The target was bacterial ATP synthase subunit delta.

Target sequence: MIEGSLSRRYTKALFQLAREAGQEEKIGQEIEEFYAAYNESELEQVLTNPAFGVDARKRILTQVTRSQRLSPLSVHFLSLLLDRDRLTHLTGIVSCYRRLLNEVKGRVDAKVVSASSLEPAMVEQLRGRLRSISGKEVVLQQETESDLLGGLLIELEGKVYDGSIRTQLEKMKQRIARGY

Starting binder: EEEEEEEEEKEEEEKAVRILMILIKLKVLLRMLKKGKKTKEVRKLIKEIRKLIKIFRKMLYDIMKRKAKRKK

This is the structural model for those sequences.
């Protein structure tokens, strides 16, 4: 489990407030957007560096959240994390929030990794099969990895399915030929 | 003298904030260009943006390094 108890506590508090305001989906999208900038840039290095004064770090947070047009709840929550020196938990918080939101909405995240882009028809067939396996609405994310020697790497509900390209393609071909 | 040192520290922090905001904007622009069609002109622009990112990243690193030394 990558999520710590502290990450879970912050997440539950935020999620409850967001649900009370009817904004749980919106808040989820907002913290994901902030996290993307935080993770991909020097933002993490600055916001978690005690050599920068609290005022400077707060100013940076304000400018980023303003440029992203985040709602007051998201801004307040992120400010709280900064004040408590807890932005290092942001990865766990975002993951936990996404899991809680999916649970409430009857959805599940799935990821498919392939060597090249899959045709839309194949993507939809895969979504349908994953829905049948999980019994839930599937939010499918497609990634390409040129280093993959072939086949499909599928992650669903924490399980990873790795099969030979020949076997995976044959199963899909048979399903399409039968109309499933 | 303490006021002068505090003022210089503030100015250096403000410079770091501006550099960071520039870096964030450049990385967003780079991501947008990578998603689009990569003509010869777009590839040149991507290359120039990467050079700018490198320059600003070094400037930010130097500021962070100086601030770490002052705390000691």
């Amino acid at each position: 489990m990558i999520e710590g108890s502290l990450s879970r506590r912050y997440t539950k508090a935020l999620f409850q407030l967001a649900r009370e305001a009817g904004q749980e989906e919106k808040i989820g999208q907002e913290i994901e957007e902030f996290y993307a900038a935080y993770n991909e840039s020097e933002l993490e290095q600055v916001l978690t560096n005690p050599a920068f004064g609290v005022d400077a770090r707060k100013r940076i947070l304000t400018q980023v959240t303003r440029s992203q047009r985040l709602s007051p709840l998201s801004v307040h929550f992120l400010s709280l994390l900064l004040d408590r020196d807890r932005l290092t938990h942001l990865t766990g918080i975002v993951s936990c929030y996404r899991r809680l939101l999916n649970e409430v909405k009857g959805r599940v995240d799935a990821k498919v990794v392939s060597a090249s882009s899959l045709e839309p028809a194949m993507v939809e067939q895969l979504r349908g099969r994953l829905r049948s396996i999980s019994g839930k609405e599937v939010v499918l994310q497609q990634e390409t990895e040129s280093d993959l020697l072939g086949g499909l790497l599928i992650e669903l509900e924490g399980k990873v399915y790795d099969g030979s390209i020949r076997t995976q393609l044959e199963k899909m071909k048979q399903r399409i030929a039968r109309g499933y | 003298e303490e006021e002068e040192e505090e003022e210089e520290e503030k100015e250096e922090e403000e410079k770091a904030v501006r550099i960071l905001m520039i870096l964030i904007k450049l990385k967003v622009l780079l991501r947008m260009l990578k998603k689009g069609k990569k003509t010869k002109e777009v590839r040149k622009l991507i290359k120039e943006i990467r050079k700018l990112i490198k320059i600003f990243r070094k400037m930010l690193y130097d500021i962070m390094k100086r601030k770490a030394k002052r705390k000691k």

All structures and binding effects were computed rather than measured, and may be mistaken.

## Step 1: E13Q and L60K

Relative to the starting binder, the E13Q/L60K variant reduced predicted binding. The substitutions removed a negative charge from helix 1 and added a positive one to helix 2. Neither design could be placed reliably on the target, so contacts offered no explanation. The starting binder remained the baseline.

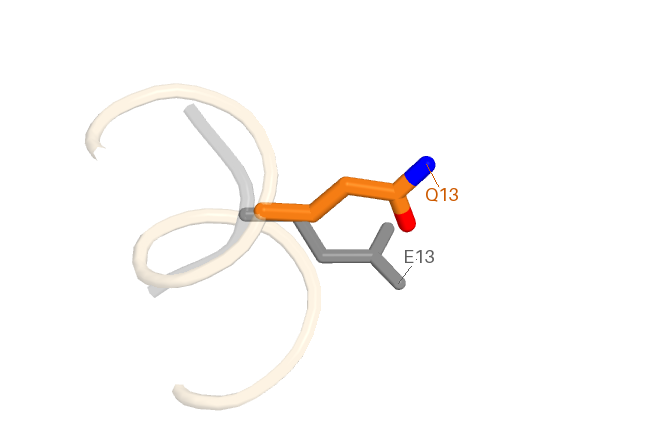
Binder substitution E13Q, with the old side chain in gray and the new in orange; target residues, otherwise blue, are too distant to appear. In every panel, a dashed line is a polar contact in that particular model; the text follows the consensus of the predictions, so the two can differ.

## Step 2: E2K, V17T and A68E

Variant E2K/V17T/A68E was predicted to be affinity-enhancing and became the baseline. The binder now adopted a defined pose, with T17 in helix 1 resting against target I60 and E68 in helix 2 hydrogen-bonding to target N49. Binder K2 made no consistent contact. The contacts on both helices may have helped orient the binder, although no substitution could be credited alone.

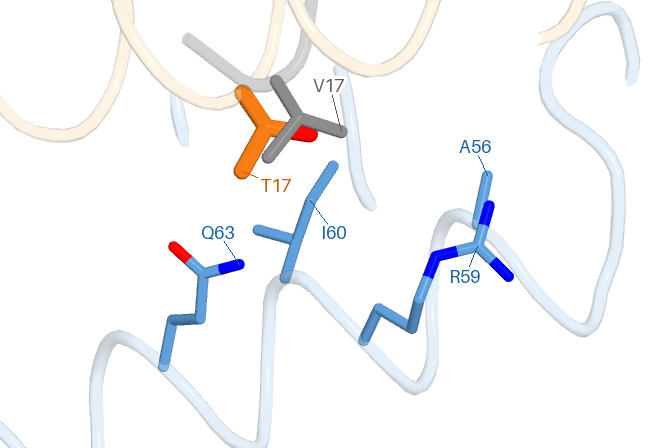
V17T beside target A56, R59, I60 and Q63.

## Step 3: M21I, I24V and Y61Q

Placed in the baseline, M21I/I24V/Y61Q seemed unfavorable to modelled binding and was dropped. Binder M21 had packed against target Q63 and V64, I24 had grazed target A37, S41, L43 and V64, and Y61 had lacked a steady partner. The variant's pose was uncertain. The shorter valine may have fallen out of reach of the target, but its effect was not isolated.

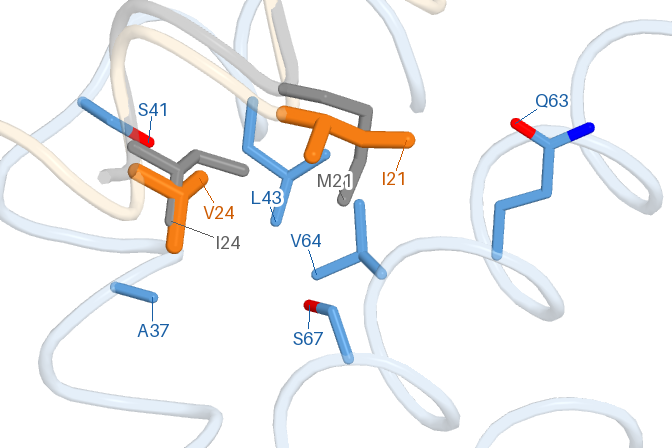
I24V and M21I with target A37, S41, L43, Q63, V64 and S67.

## Step 4: E68Y

For E68Y, the computed binding verdict was unfavorable, and glutamate was retained. Binder E68 had hydrogen-bonded to N49 in a target loop, whereas the tyrosine variant had no dependable placement. A bulky aromatic side chain probably could not present a hydrogen-bond acceptor where the carboxylate had.

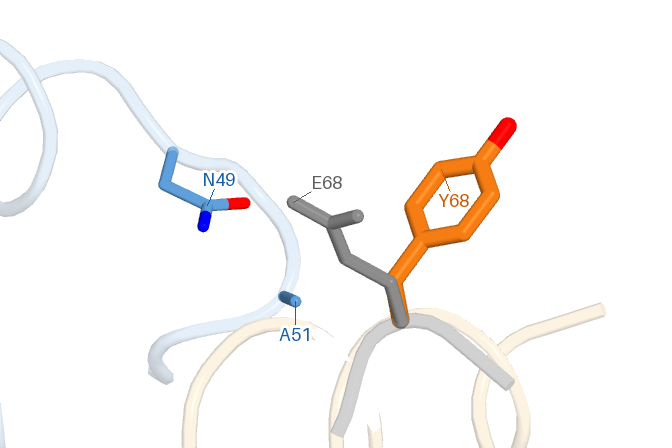
E68Y near target N49 and A51.

## Step 5: L20N and R31H

If L20N and R31H were made, binding was expected to be severely compromised, so neither was kept. In helix 1, L20 had nestled among target E42, L43, V46 and I60, while R31 had formed a salt bridge with target E40. No reliable pose remained. Polar asparagine plausibly suited the largely hydrophobic patch poorly, and a shorter, mostly neutral histidine was unlikely to sustain the salt bridge.

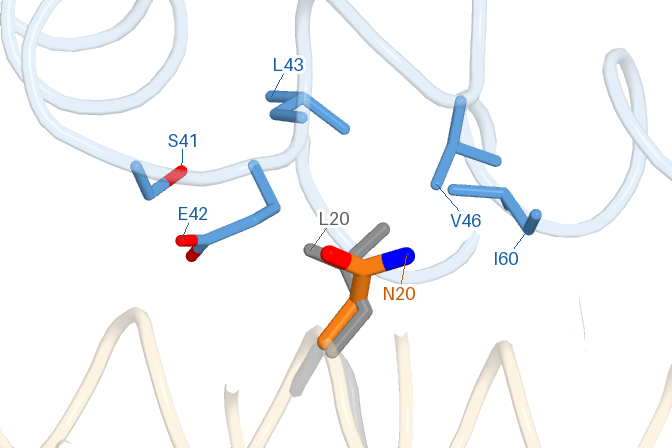
L20N overlaid on the baseline pose, with target S41, E42, L43, V46 and I60.

## Step 6: M21Q and K27E

The M21Q/K27E variant sharply reduced predicted binding relative to the baseline and was discarded. Binder K27 had lain against target E40 and S41, hydrogen-bonded to the E40 backbone and paired with the charge of E42. The variant could not be positioned with confidence. Glutamate may have been repelled by this acidic stretch, while the more polar Q21 may have disturbed packing on target Q63 and V64.

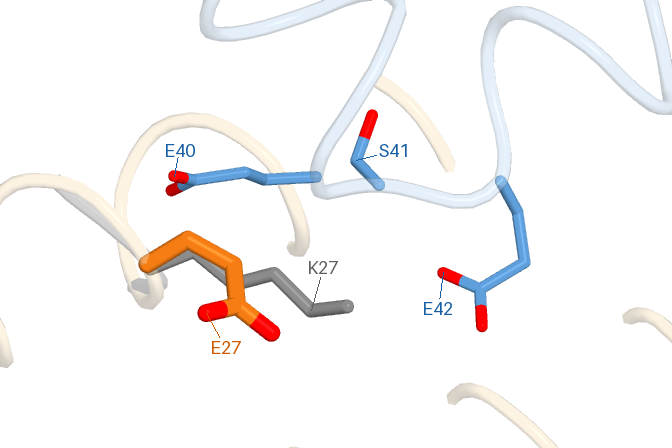
K27E overlaid on the baseline pose, with target E40, S41 and E42.

## Step 7: M21H, L23I and I24L

Variant M21H/L23I/I24L was modelled as strongly affinity-lowering and was not adopted. Binder M21 had contacted target Q63 and V64, L23 had brushed target E42, and I24 had lightly met target A37, S41, L43 and V64. The pose became unresolved. A polar ring at position 21 or altered branching at 23 and 24 could have spoiled the fit of helix 1.

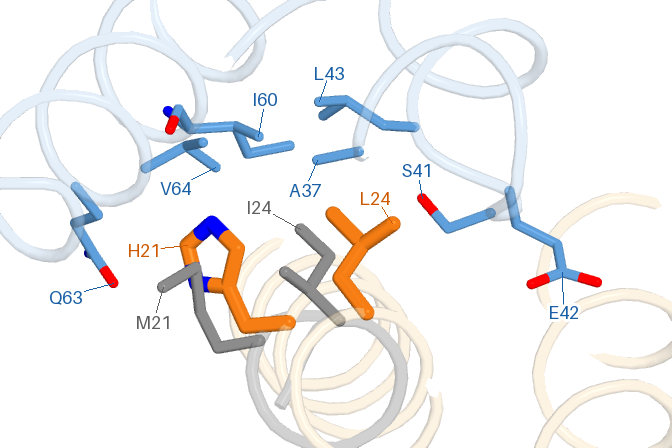
I24L and M21H overlaid on the baseline pose, with target residues including A37, L43, Q63 and V64.

## Step 8: R31K and E68D

In the baseline, R31K/E68D appeared detrimental to predicted binding and was set aside. Binder R31 had formed a salt bridge with target E40, and E68 a hydrogen bond with target N49; the variant lacked a trustworthy pose. Because both substitutions preserved charge, side-chain reach or geometry probably mattered at one or both positions.

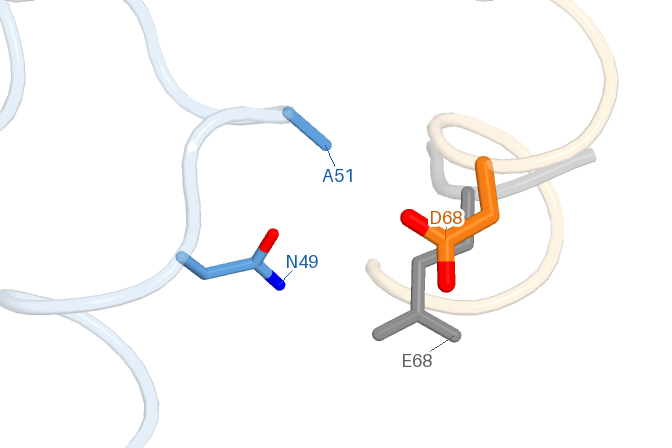
E68D near target N49 and A51.

## Step 9: M21I, K27H and Y61Q

For M21I/K27H/Y61Q, the predicted binding verdict was favorable, and all were carried forward. Binder I21 packed against target S67 in place of Q63 and V64. H27 kept the packing and backbone hydrogen bond to target E40, but gave up the S41 contact and E42 salt bridge. Q61 gained a hydrogen bond to target Q45.

Elsewhere in the binder, T17 shifted from target I60 to Q63, I24 engaged target A37, M64 met target V46, and E13 lost a hydrogen bond to the target G53 backbone. Since M21I and Y61Q also appeared in step 3, the opposite outcomes suggested that I24V was harmful, K27H helpful, or both.

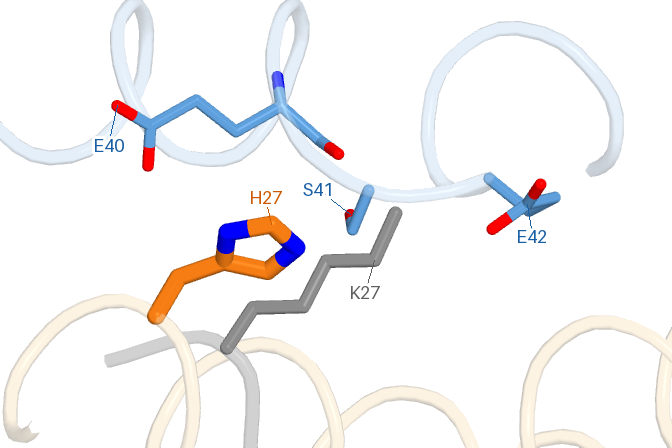
K27H beside target E40, S41 and E42.

## Step 10: A16S and R57H

Were A16S and R57H introduced, modelled binding would probably suffer greatly, so the baseline stood. Binder A16 had packed against target F52, and R57 had lain along target E42 in a salt bridge. The variant had no clear placement. Serine may have been too polar for the aromatic surface, and histidine too short and weakly charged to replace arginine.

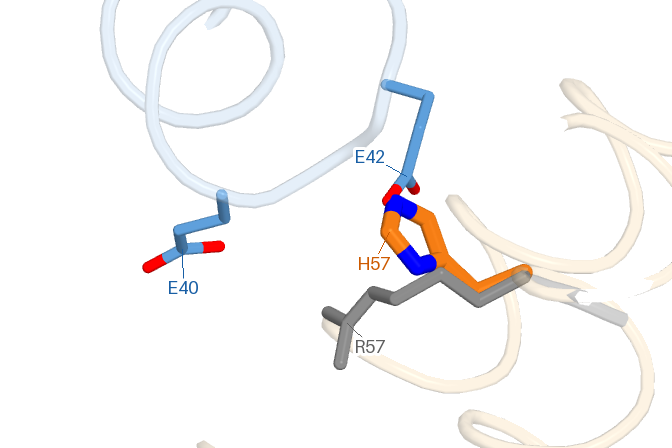
R57H overlaid on the baseline pose, with target E40 and E42.

## Step 11: L23I

Relative to the baseline, L23I improved computed binding and was retained. Leucine had only skimmed target S41 and E42, whereas isoleucine settled against S41. Binder I21 also gained contact with target Q63, although L60 lost target V46. Branching nearer the backbone apparently seated helix 1 better, which suggested that the loss in step 7 owed more to M21H or I24L, albeit on a different baseline.

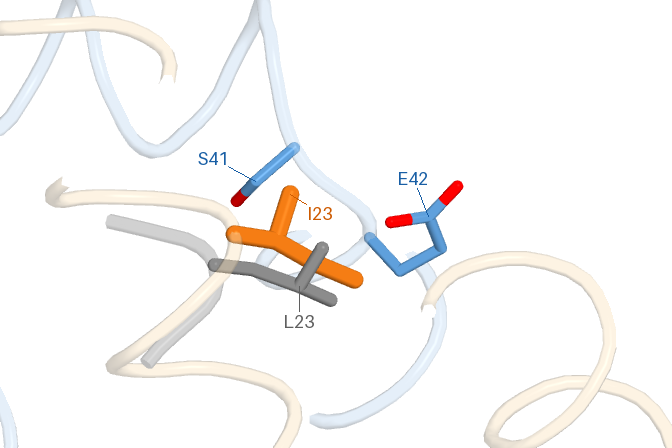
L23I beside target S41 and E42.

## Step 12: V28K and K67M

Variant V28K/K67M was predicted to enhance affinity and became the baseline. Binder V28 had made no lasting contact, but K28 reached target E33, where its positive charge may have helped. In helix 2, K67 had touched target A51 and F52; M67 kept only F52, a plausible partner for nonpolar methionine. Binder R31 and E68 also gained packing against target E40 and N49, respectively. The substitutions' separate contributions were unknown.

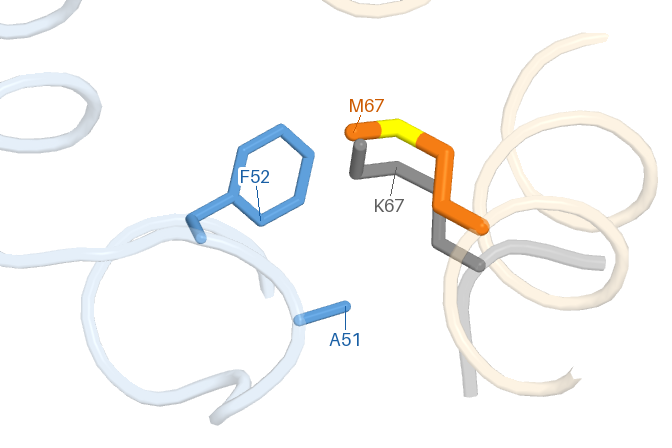
K67M beside target A51 and F52.

## Step 13: L20E and M64T

Introduced into the baseline, L20E/M64T seemed highly unfavorable to predicted binding and was rejected. Binder L20 had contacted target E42, L43 and V46, and M64 had rested on target F52. No convincing pose survived. Placing a carboxylate among hydrophobic residues and beside another glutamate was probably costly, and the small, polar threonine may have covered the aromatic ring poorly.

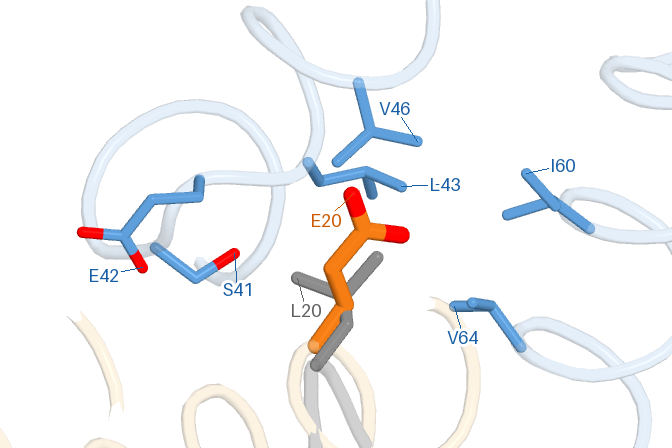
L20E overlaid on the baseline pose, with target residues including E42, L43 and V46.

## Step 14: L20Y and K28E

For L20Y/K28E, the modelled binding verdict was strongly unfavorable, leaving the baseline unchanged. The contacts of binder L20 with target E42, L43 and V46, and of K28 with target E33, gave way to an uncertain pose. Tyrosine may have been too large for the leucine site, and E28 may have been repelled by target E33.

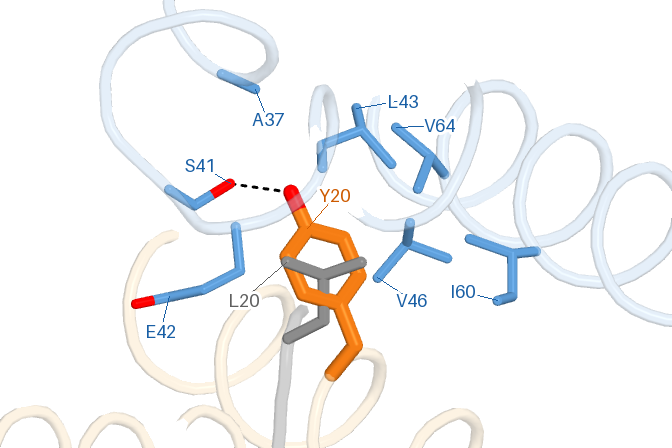
L20Y among target A37, S41, E42, L43, V46, I60 and V64.

## Step 15: E13K, R57N and M67I

If E13K, R57N and M67I were made, binding was predicted to be heavily impaired, and none was kept. Binder E13 had packed against target A56 and I60 and formed a salt bridge with R59. Binder R57 had paired with target E42, and M67 had contacted target F52. The variant's placement was unreliable. Disruption of the charge pairs was a likely cause, although the branched I67 could also have contributed.

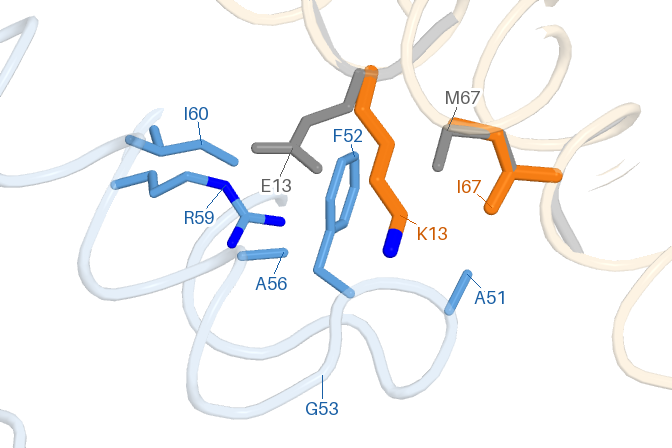
E13K and M67I overlaid on the baseline pose, with target residues including F52, A56, R59 and I60.

## Step 16: L45Q and M64I

The L45Q/M64I variant improved predicted binding over the baseline and was adopted. Binder position 45, in helix 2, had no consistent target contact before or after. I64 packed against target F52 as methionine had, while binder L20 lost its contact with target V46. These contacts did not explain the gain.

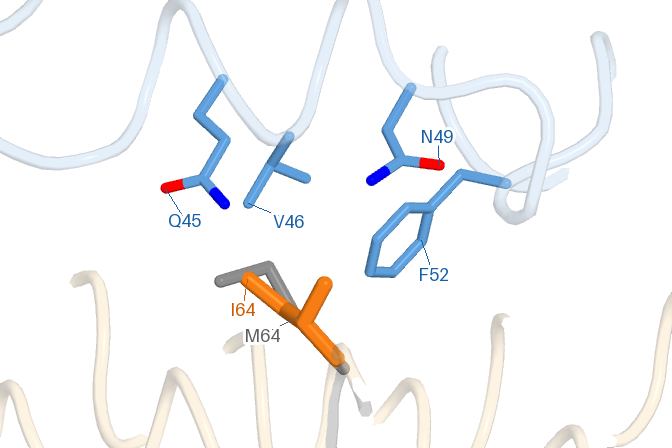
M64I near target Q45, V46, N49 and F52.

## The resulting design and the target's preferences

The best design came from step 16 and was predicted to bind far better than the start. It carried E2K, V17T, M21I, L23I, K27H, V28K, L45Q, Y61Q, M64I, K67M and A68E.

Final binder: EKEEEEEEEKEEEEKATRILIIIIKLHKLLRMLKKGKKTKEVRKQIKEIRKLIKIFRKMLQDIIKRMEKRKK

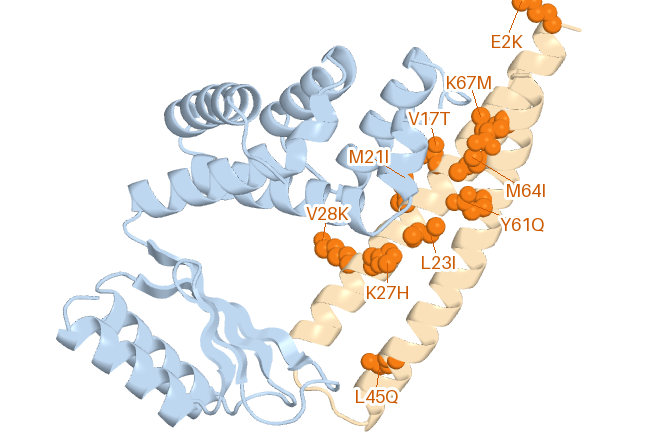
The final complex, with the target in pale blue, the binder in pale orange and side chains differing from the start as orange spheres.

In this confidently modelled interface, the predictions favored aliphatic side chains in the middle of binder helix 1: L20 against target E42 and L43, I21 against Q63, V64 and S67, I23 against S41, and I24 against A37 and V64. Polar and charged residues flanked them. On one side, binder E13 paired with target R59 and T17 met target Q63. On the other, binder H27 hydrogen-bonded to the target E40 backbone, while basic K28 and R31 engaged the acidic patch of target E33 and E40.

On helix 2, the predictions favored arginine at 57 for target E42, nonpolar I64 and M67 for target F52, and hydrogen-bonding Q61 and E68 for target Q45 and N49, respectively.

They disfavored tyrosine at binder position 68. Less certainly, because the substitutions came in combinations, they argued against polar, charged or aromatic residues at 20, charge reversal at 13, acidic residues at 27 or 28, small polar residues at 16 or 64, and replacement of I24, R31 or R57.